# Antibody Fv replacements against a bacterial DUF3343 domain-containing protein

The starting design was an antibody Fv modelled against a bacterial DUF3343 domain-containing protein. Residues are numbered sequentially along each chain.

Target: MRYGVIAFDSTHAAIHAEKRLKARCKVSMMPTPRQITASCGISIRFFPDDLGVVREELAALGSSRLYAIYGIADDGSIHPV

Starting design: VH: QVQLVQSGAEVKKPGSSVKVSCKASGGSINLNIFSWVRQAPGQGLEWMGWIISYYRITNYAQKFQGRVIITADESSNTAYMELNSLKSEDTAVYYCAKEQNNDDSLFAPGFYEFKMIWGQGTMVTVSS VL: DIVLTQTPLSLPVSLGDQASISCRSSQSLLNTFGNYDLHWYLQKPGQSPKLLIYKASYRASGVPDRFSGSGSGTDFTLKISRVEAEDLGVYFCSQTFYSFRWTFGAGTKLELK

Light-chain CDR-L1 and CDR-L3 lay along the target's Thr37–Ser39 loop, while light-chain Asn31, Asn35 and Lys55 met target Asp9. The heavy chain covered the target helix around His12 and nearby strand residues, including Ile42.

All structures and binding effects here were computed predictions, not measurements. Each design was built on the baseline, the best so far, and its replacements were carried forward only if it became the new baseline.

## Heavy-chain Leu31Phe + light-chain Phe97Tyr + light-chain Tyr98Lys

Leu31 in CDR-H1 had rested against target Ile15, and both CDR-L3 aromatics against target Thr37. These replacements seemed, in the prediction, to hurt binding badly. No reliable pose emerged, so contacts could not explain the loss.

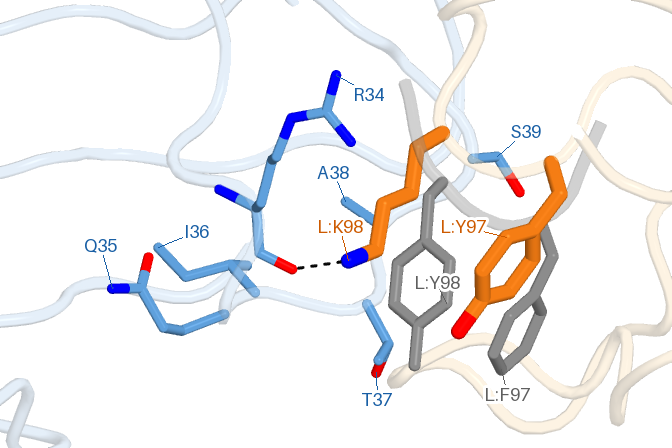
Light-chain Tyr98Lys + Phe97Tyr near target Arg34–Ser39, with old side chains gray, new ones orange and target residues blue. Throughout, dashed lines are the polar contacts of just the one model drawn; only those that persist from model to model count as bonds in the text.

## Light-chain Gly34Leu + Lys55Ser + Phe97Lys

Gly34 in CDR-L1 had no steady contact, Lys55 in CDR-L2 formed a salt bridge with target Asp9, and Phe97 leaned on target Thr37. The modelled interaction lost much strength against the baseline.

Lys97 kept Thr37 and added a backbone hydrogen bond to target Ala38, but neither Leu34 nor Ser55 engaged the target. Light-chain Asn31 also released Asp9. Leaving that carboxylate with fewer partners was a plausible cost.

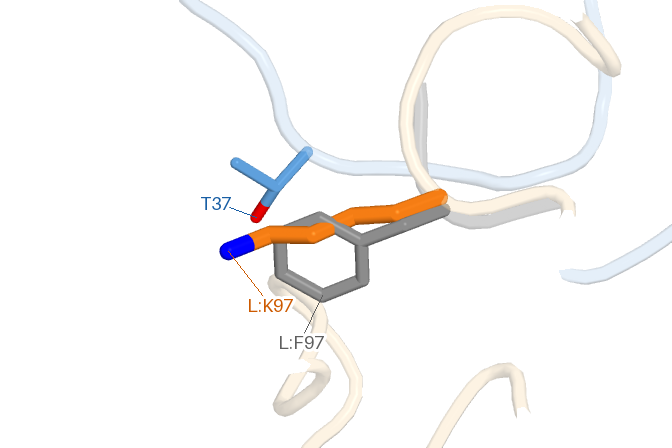
Light-chain Phe97Lys beside target Thr37.

## Heavy-chain Trp50Phe + light-chain Thr32Asn + light-chain Tyr98Arg

Trp50 in CDR-H2 had covered target Gly41. Thr32 in CDR-L1 hydrogen-bonded to target Thr37 through backbone and side chain, and Tyr98 touched the same residue. Introducing these replacements was predicted to weaken binding greatly. The model found no dependable placement, leaving the cause open.

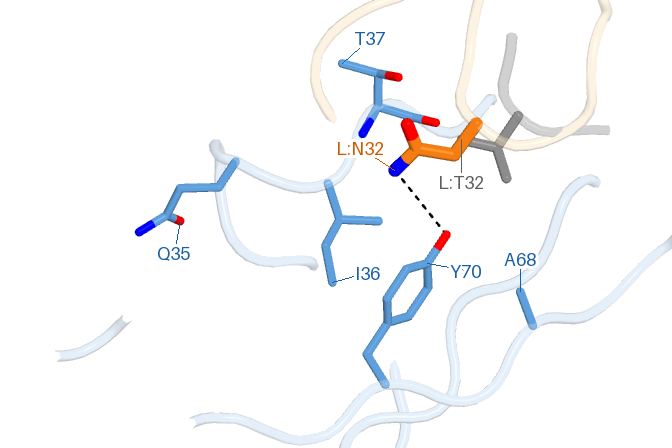
Light-chain Thr32Asn near target Thr37, Ala68 and Tyr70.

## Heavy-chain Leu31Phe + light-chain Ser99Ile

Leu31 had contacted target Ile15, while Ser99 in CDR-L3 hydrogen-bonded to the backbones of target Thr32 and Ala38. The model indicated severely impaired binding, and the pose was uncertain. Both replacements added bulk, so either might have crowded the interface.

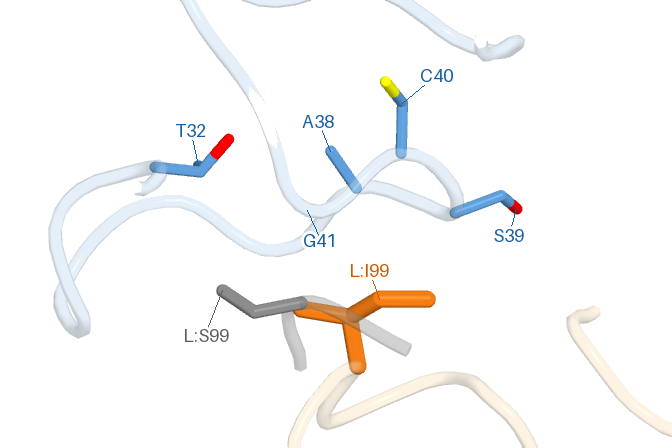
Light-chain Ser99Ile near target Thr32 and Ala38–Gly41.

## Heavy-chain Tyr112Ser + light-chain Thr96Ser + light-chain Ser99Trp

Tyr112 in CDR-H3 had lain against target Ser10 and His12. In CDR-L3, Thr96 grazed target Ser39 and Ser99 bonded to the target backbone. With these replacements, predicted binding came out far weaker than the baseline's. No trustworthy pose remained, though removing one contact ring and forcing another into a serine's space could both have hurt.

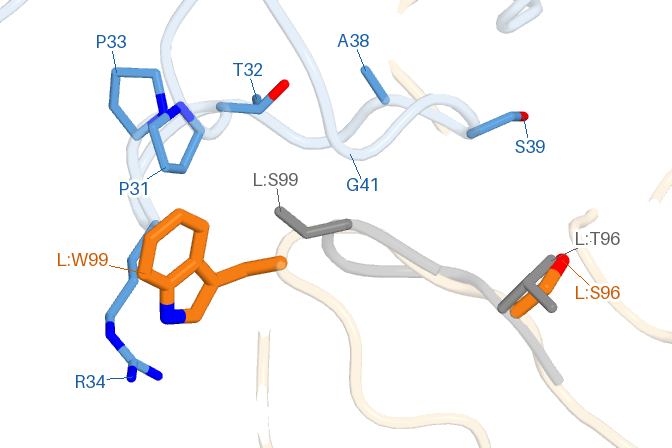
Light-chain Ser99Trp + Thr96Ser near target Thr32, Arg34, Ala38 and Ser39.

## Light-chain Tyr98Ser + Ser99Ile

These CDR-L3 neighbours had touched target Thr37 and bonded to target Thr32 and Ala38, respectively. The pair appeared very harmful to modelled binding, with no settled pose. Every design altering either position had now lost its pose, hinting that this stretch helped seat the Fv, although neither was replaced alone.

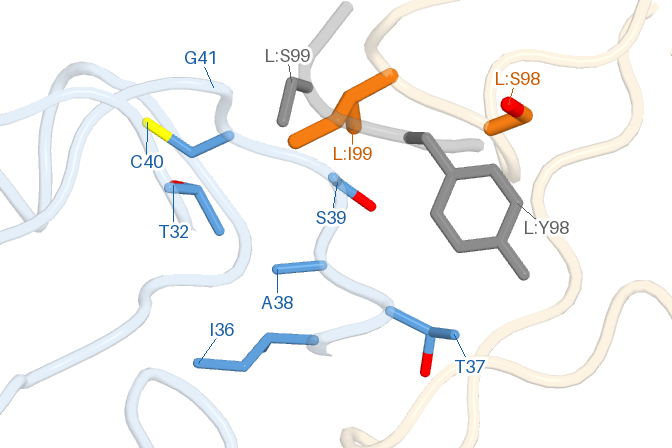
Light-chain Ser99Ile + Tyr98Ser near target Thr32 and Ile36–Gly41.

## Heavy-chain Asn101Glu + light-chain Asn35Arg + light-chain Phe97Leu

Asn101 in CDR-H3 had brushed target His12, Asn35 in CDR-L1 hydrogen-bonded to target Asp9, and Phe97 met target Thr37. The predicted interaction gained strength, and this design became the baseline.

Arg35 formed a salt bridge with Asp9 and a hydrogen bond to the backbone of target Arg65, despite approaching that residue's positive charge. Leu97 kept Thr37 and added the backbone bond to target Ala38, while Glu101 stayed peripheral. Light-chain Thr32 and Ser99 each shed a hydrogen bond. Charge pairing at Asp9 was a plausible source of the gain, since Lys97 had made the Ala38 bond in a much weaker design.

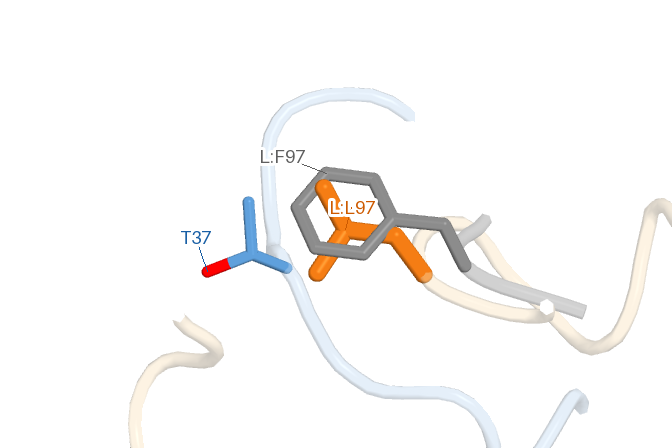
Light-chain Phe97Leu beside target Thr37.

## Heavy-chain Ile57Ser + light-chain Thr32Ile

Ile57 in CDR-H2 had packed against target Met30, Pro31 and Ile42. Thr32 bonded to target Thr37 and, in this baseline, target Tyr70. Making both replacements was expected to weaken binding.

Ser57 only skimmed Pro31. Ile32 kept the backbone pairing with Thr37 but, lacking a hydroxyl, merely leaned on Tyr70. Light-chain Phe33 also lost target Ala7, and light-chain Leu97 its bond to target Ala38. Lost hydrophobic cover and lost hydrogen bonding may both have mattered.

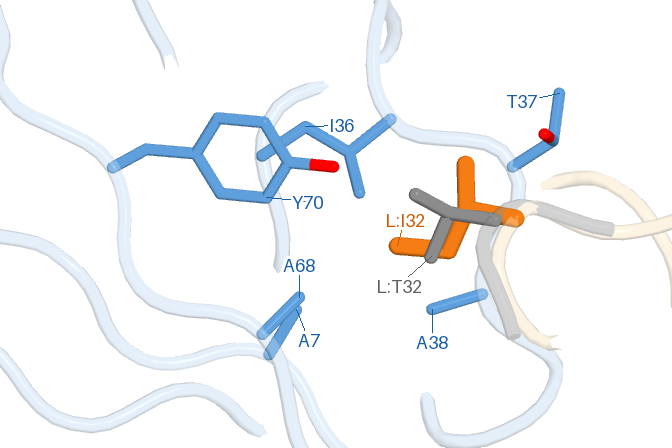
Light-chain Thr32Ile near target Ala7, Thr37 and Tyr70.

## Heavy-chain Phe107Leu + light-chain Leu30Ala + light-chain Ser99Arg

Phe107 in CDR-H3 had contacted target His16, Leu30 in CDR-L1 grazed target Thr37, and Ser99 paired with the backbone of target Ala38. The model pointed to heavily impaired binding.

Leu107 lost steady contact, while Ala30 remained marginal. Arg99 lay against target Arg34, and both it and light-chain Leu97 lost their bonds to Ala38. The long side chain probably disturbed the fit between these loops.

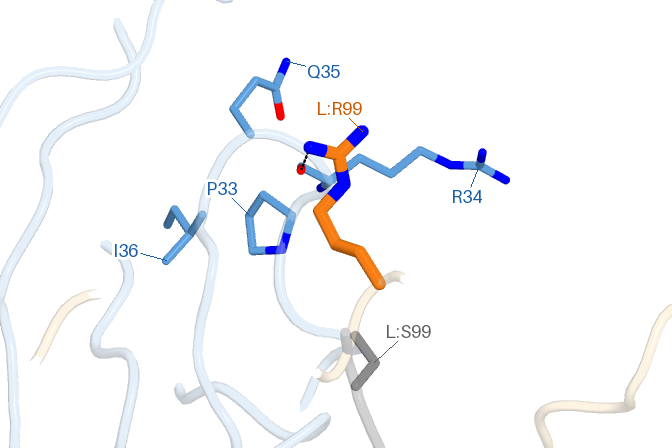
Light-chain Ser99Arg near target Pro33–Ile36, with the old binder laid onto the new pose.

## Heavy-chain Ile57Leu + Pro109Glu + Tyr112Phe

Ile57 had covered target Met30, Pro31 and Ile42. In CDR-H3, Pro109 touched target Ser63, and Tyr112 met target Ser10 and His12. With these replacements, computed binding came out stronger, making this the baseline.

Phe112 packed against target His12, Ala13 and Leu66, and heavy-chain Asn102 also reached His12. Leu57 retained Pro31, Glu109 hardly touched Ser63, and light-chain Asn31 lost its bond to target Asp9. Without its hydroxyl, the ring at 112 may have suited the largely nonpolar patch better, though no design isolated this.

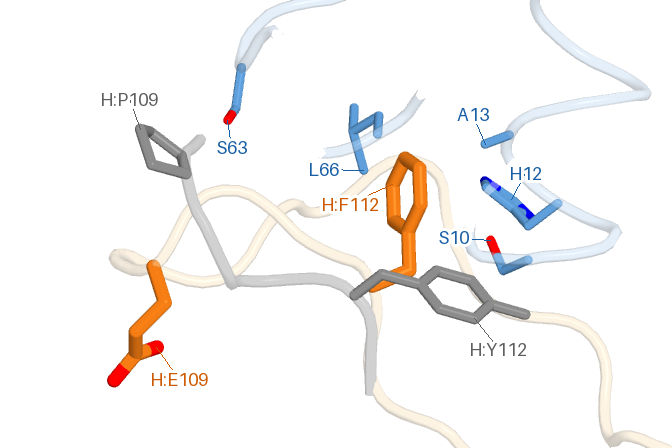
Heavy-chain Tyr112Phe + Pro109Glu near target His12, Ala13, Ser63 and Leu66.

## Heavy-chain Ile33Leu + Lys115Arg

Ile33 in CDR-H1 had lightly touched target Thr11, Ser39 and Gly41, while Lys115 in CDR-H3 had no steady contact. The pair seemed to help predicted binding and became the baseline.

Leu33 only brushed Thr11, and Arg115 still did not engage the target. Heavy-chain Tyr55 gained target Ile15, while light-chain Phe33 lost a bond to target Arg65. These contacts did not clearly explain the gain, which may have been indirect.

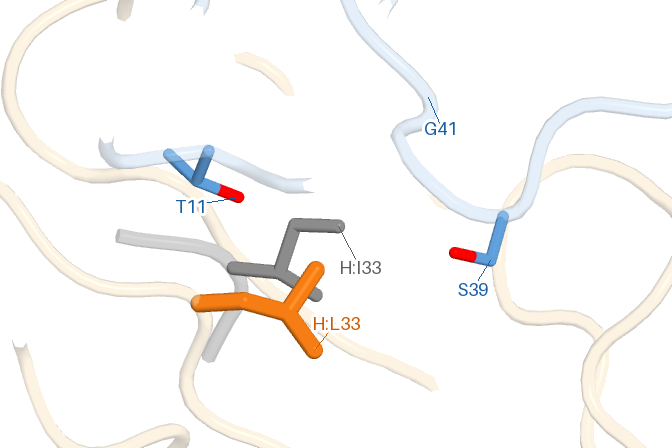
Heavy-chain Ile33Leu near target Thr11, Ser39 and Gly41.

## Heavy-chain Ala108Gly + light-chain Thr32Ile

Ala108 in CDR-H3 had made no lasting contact, while Thr32 bonded to target Thr37 and Tyr70. The computed interaction fell far below the baseline in strength.

Ile32 again kept its backbone bonds but lost the bond to Tyr70, and light-chain Phe33 again left target Ala7. Gly108 made no contact, but its flexibility might have loosened CDR-H3, where Phe112 lost target His12.

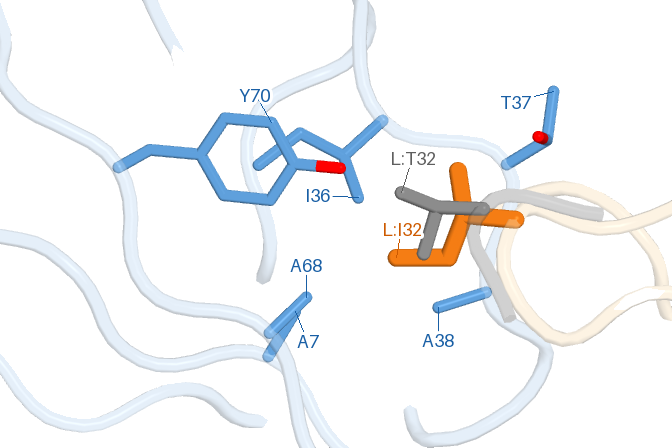
Light-chain Thr32Ile near target Ala7, Thr37 and Tyr70.

## Heavy-chain Glu99Gln + heavy-chain Asp104Ile + light-chain Thr32Ile

In CDR-H3, Glu99 had hydrogen-bonded to target Thr11 and Asp104 grazed target His12. Thr32 bonded to target Thr37 and Tyr70. Adding these replacements was predicted to weaken binding.

Neutral Gln99 lost the Thr11 bond, and Ile104 had no stable contact. As in both earlier Ile32 designs, the Tyr70 bond disappeared and light-chain Phe33 left target Ala7, suggesting that threonine helped position its aromatic neighbour.

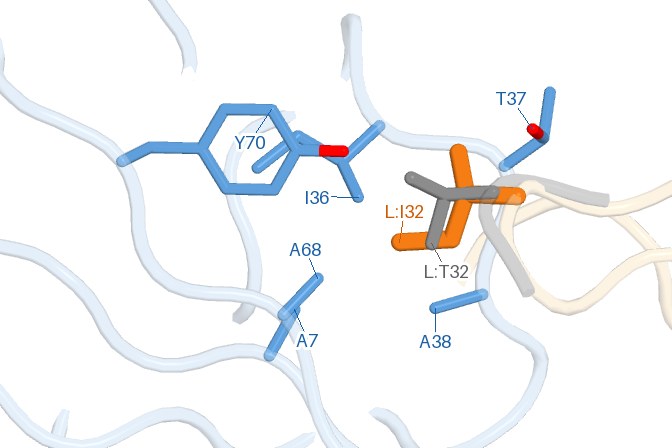
Light-chain Thr32Ile near target Thr37, Ala38 and Tyr70.

## Heavy-chain Gly110Asp + light-chain Leu30Asn + light-chain Ser99Asn

Gly110 in CDR-H3 had skimmed target Ser63, Arg65 and Leu66. Leu30 grazed target Thr37, and Ser99 paired with target Ala38. The model gave sharply impaired binding.

Yet Asp110 formed a salt bridge with Arg65, and Asn99 kept Ala38 while adding a bond to the backbone of target Thr32. Asn30 stayed marginal, and heavy-chain Tyr55 lost target Ile15. The contacts explained the drop poorly, although every larger residue tried at light-chain 99 had accompanied a large predicted loss.

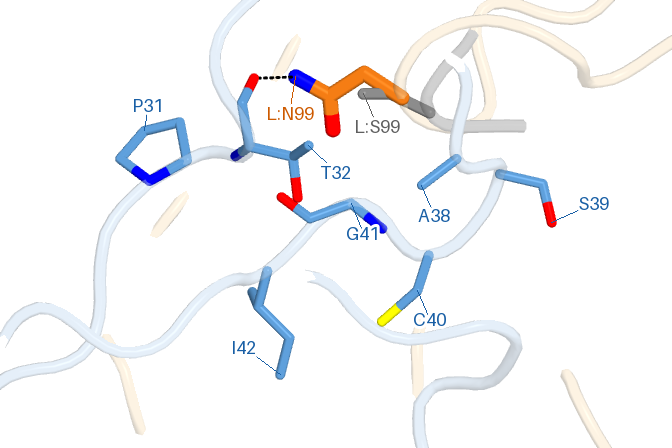
Light-chain Ser99Asn near target Thr32, Ala38 and Gly41.

## Heavy-chain Leu106Ile + heavy-chain Phe111His + light-chain Thr32Pro

In this baseline's CDR-H3, Leu106 had no steady contact and Phe111 brushed target Asp9 and Leu66. Thr32 bonded to target Thr37 and Tyr70. With these replacements, modelled binding came out much weaker.

Ile106 reached target His12 and Ala13, while His111 lost contact. Pro32 touched Thr37 but made no hydrogen bonds. Proline has neither a backbone NH nor a hydroxyl, which likely contributed.

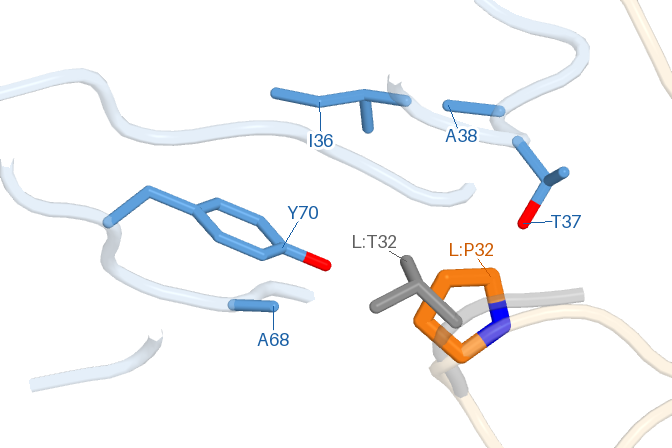
Light-chain Thr32Pro near target Thr37 and Tyr70.

## The final design and what the predictions favored

The best design carried heavy-chain Ile33Leu + Ile57Leu + Asn101Glu + Pro109Glu + Tyr112Phe + Lys115Arg and light-chain Asn35Arg + Phe97Leu. Its interface was modelled confidently, and its predicted binding was far better than the starting design's.

Final design: VH: QVQLVQSGAEVKKPGSSVKVSCKASGGSINLNLFSWVRQAPGQGLEWMGWIISYYRLTNYAQKFQGRVIITADESSNTAYMELNSLKSEDTAVYYCAKEQENDDSLFAEGFFEFRMIWGQGTMVTVSS VL: DIVLTQTPLSLPVSLGDQASISCRSSQSLLNTFGRYDLHWYLQKPGQSPKLLIYKASYRASGVPDRFSGSGSGTDFTLKISRVEAEDLGVYFCSQTLYSFRWTFGAGTKLELK

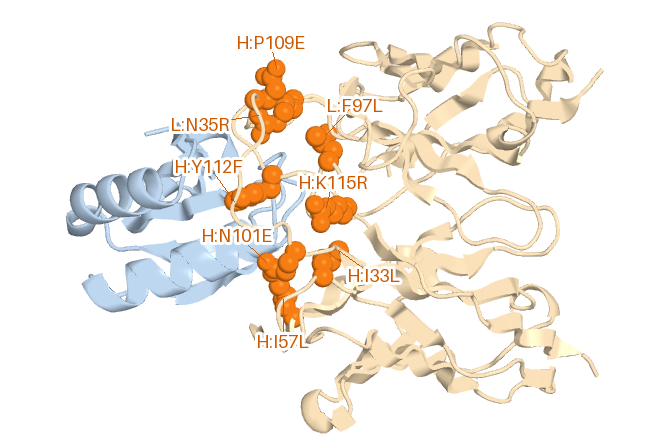
The final complex, with the target pale blue, the binder pale orange and side chains that differ from the start as orange spheres.

The predictions favored backbone pairing with the target's Thr37–Ser39 loop through light-chain Thr32, Leu97, Ser99 and Phe100, with Tyr98 against target Ile36 and Thr37. Light-chain Phe33 supplied a ring among target Ala7–Asp9 and Arg65–Ala68, and positive light-chain Arg35 and Lys55 paired with target Asp9.

On the heavy chain, they favored nonpolar side chains at 57, against target Pro31 and Ile42, and at 112, against target His12 and Leu66. Leu31, Trp50, Ile52 and Tyr55 provided further packing, while Glu99 hydrogen-bonded to target Thr11.

Because replacements came in groups, individual preferences remained inferences. The predictions argued against enlarging light-chain Ser99, replacing light-chain Thr32 or Tyr98, removing a positive partner from target Asp9, and shrinking heavy-chain 57 or 112 to serine.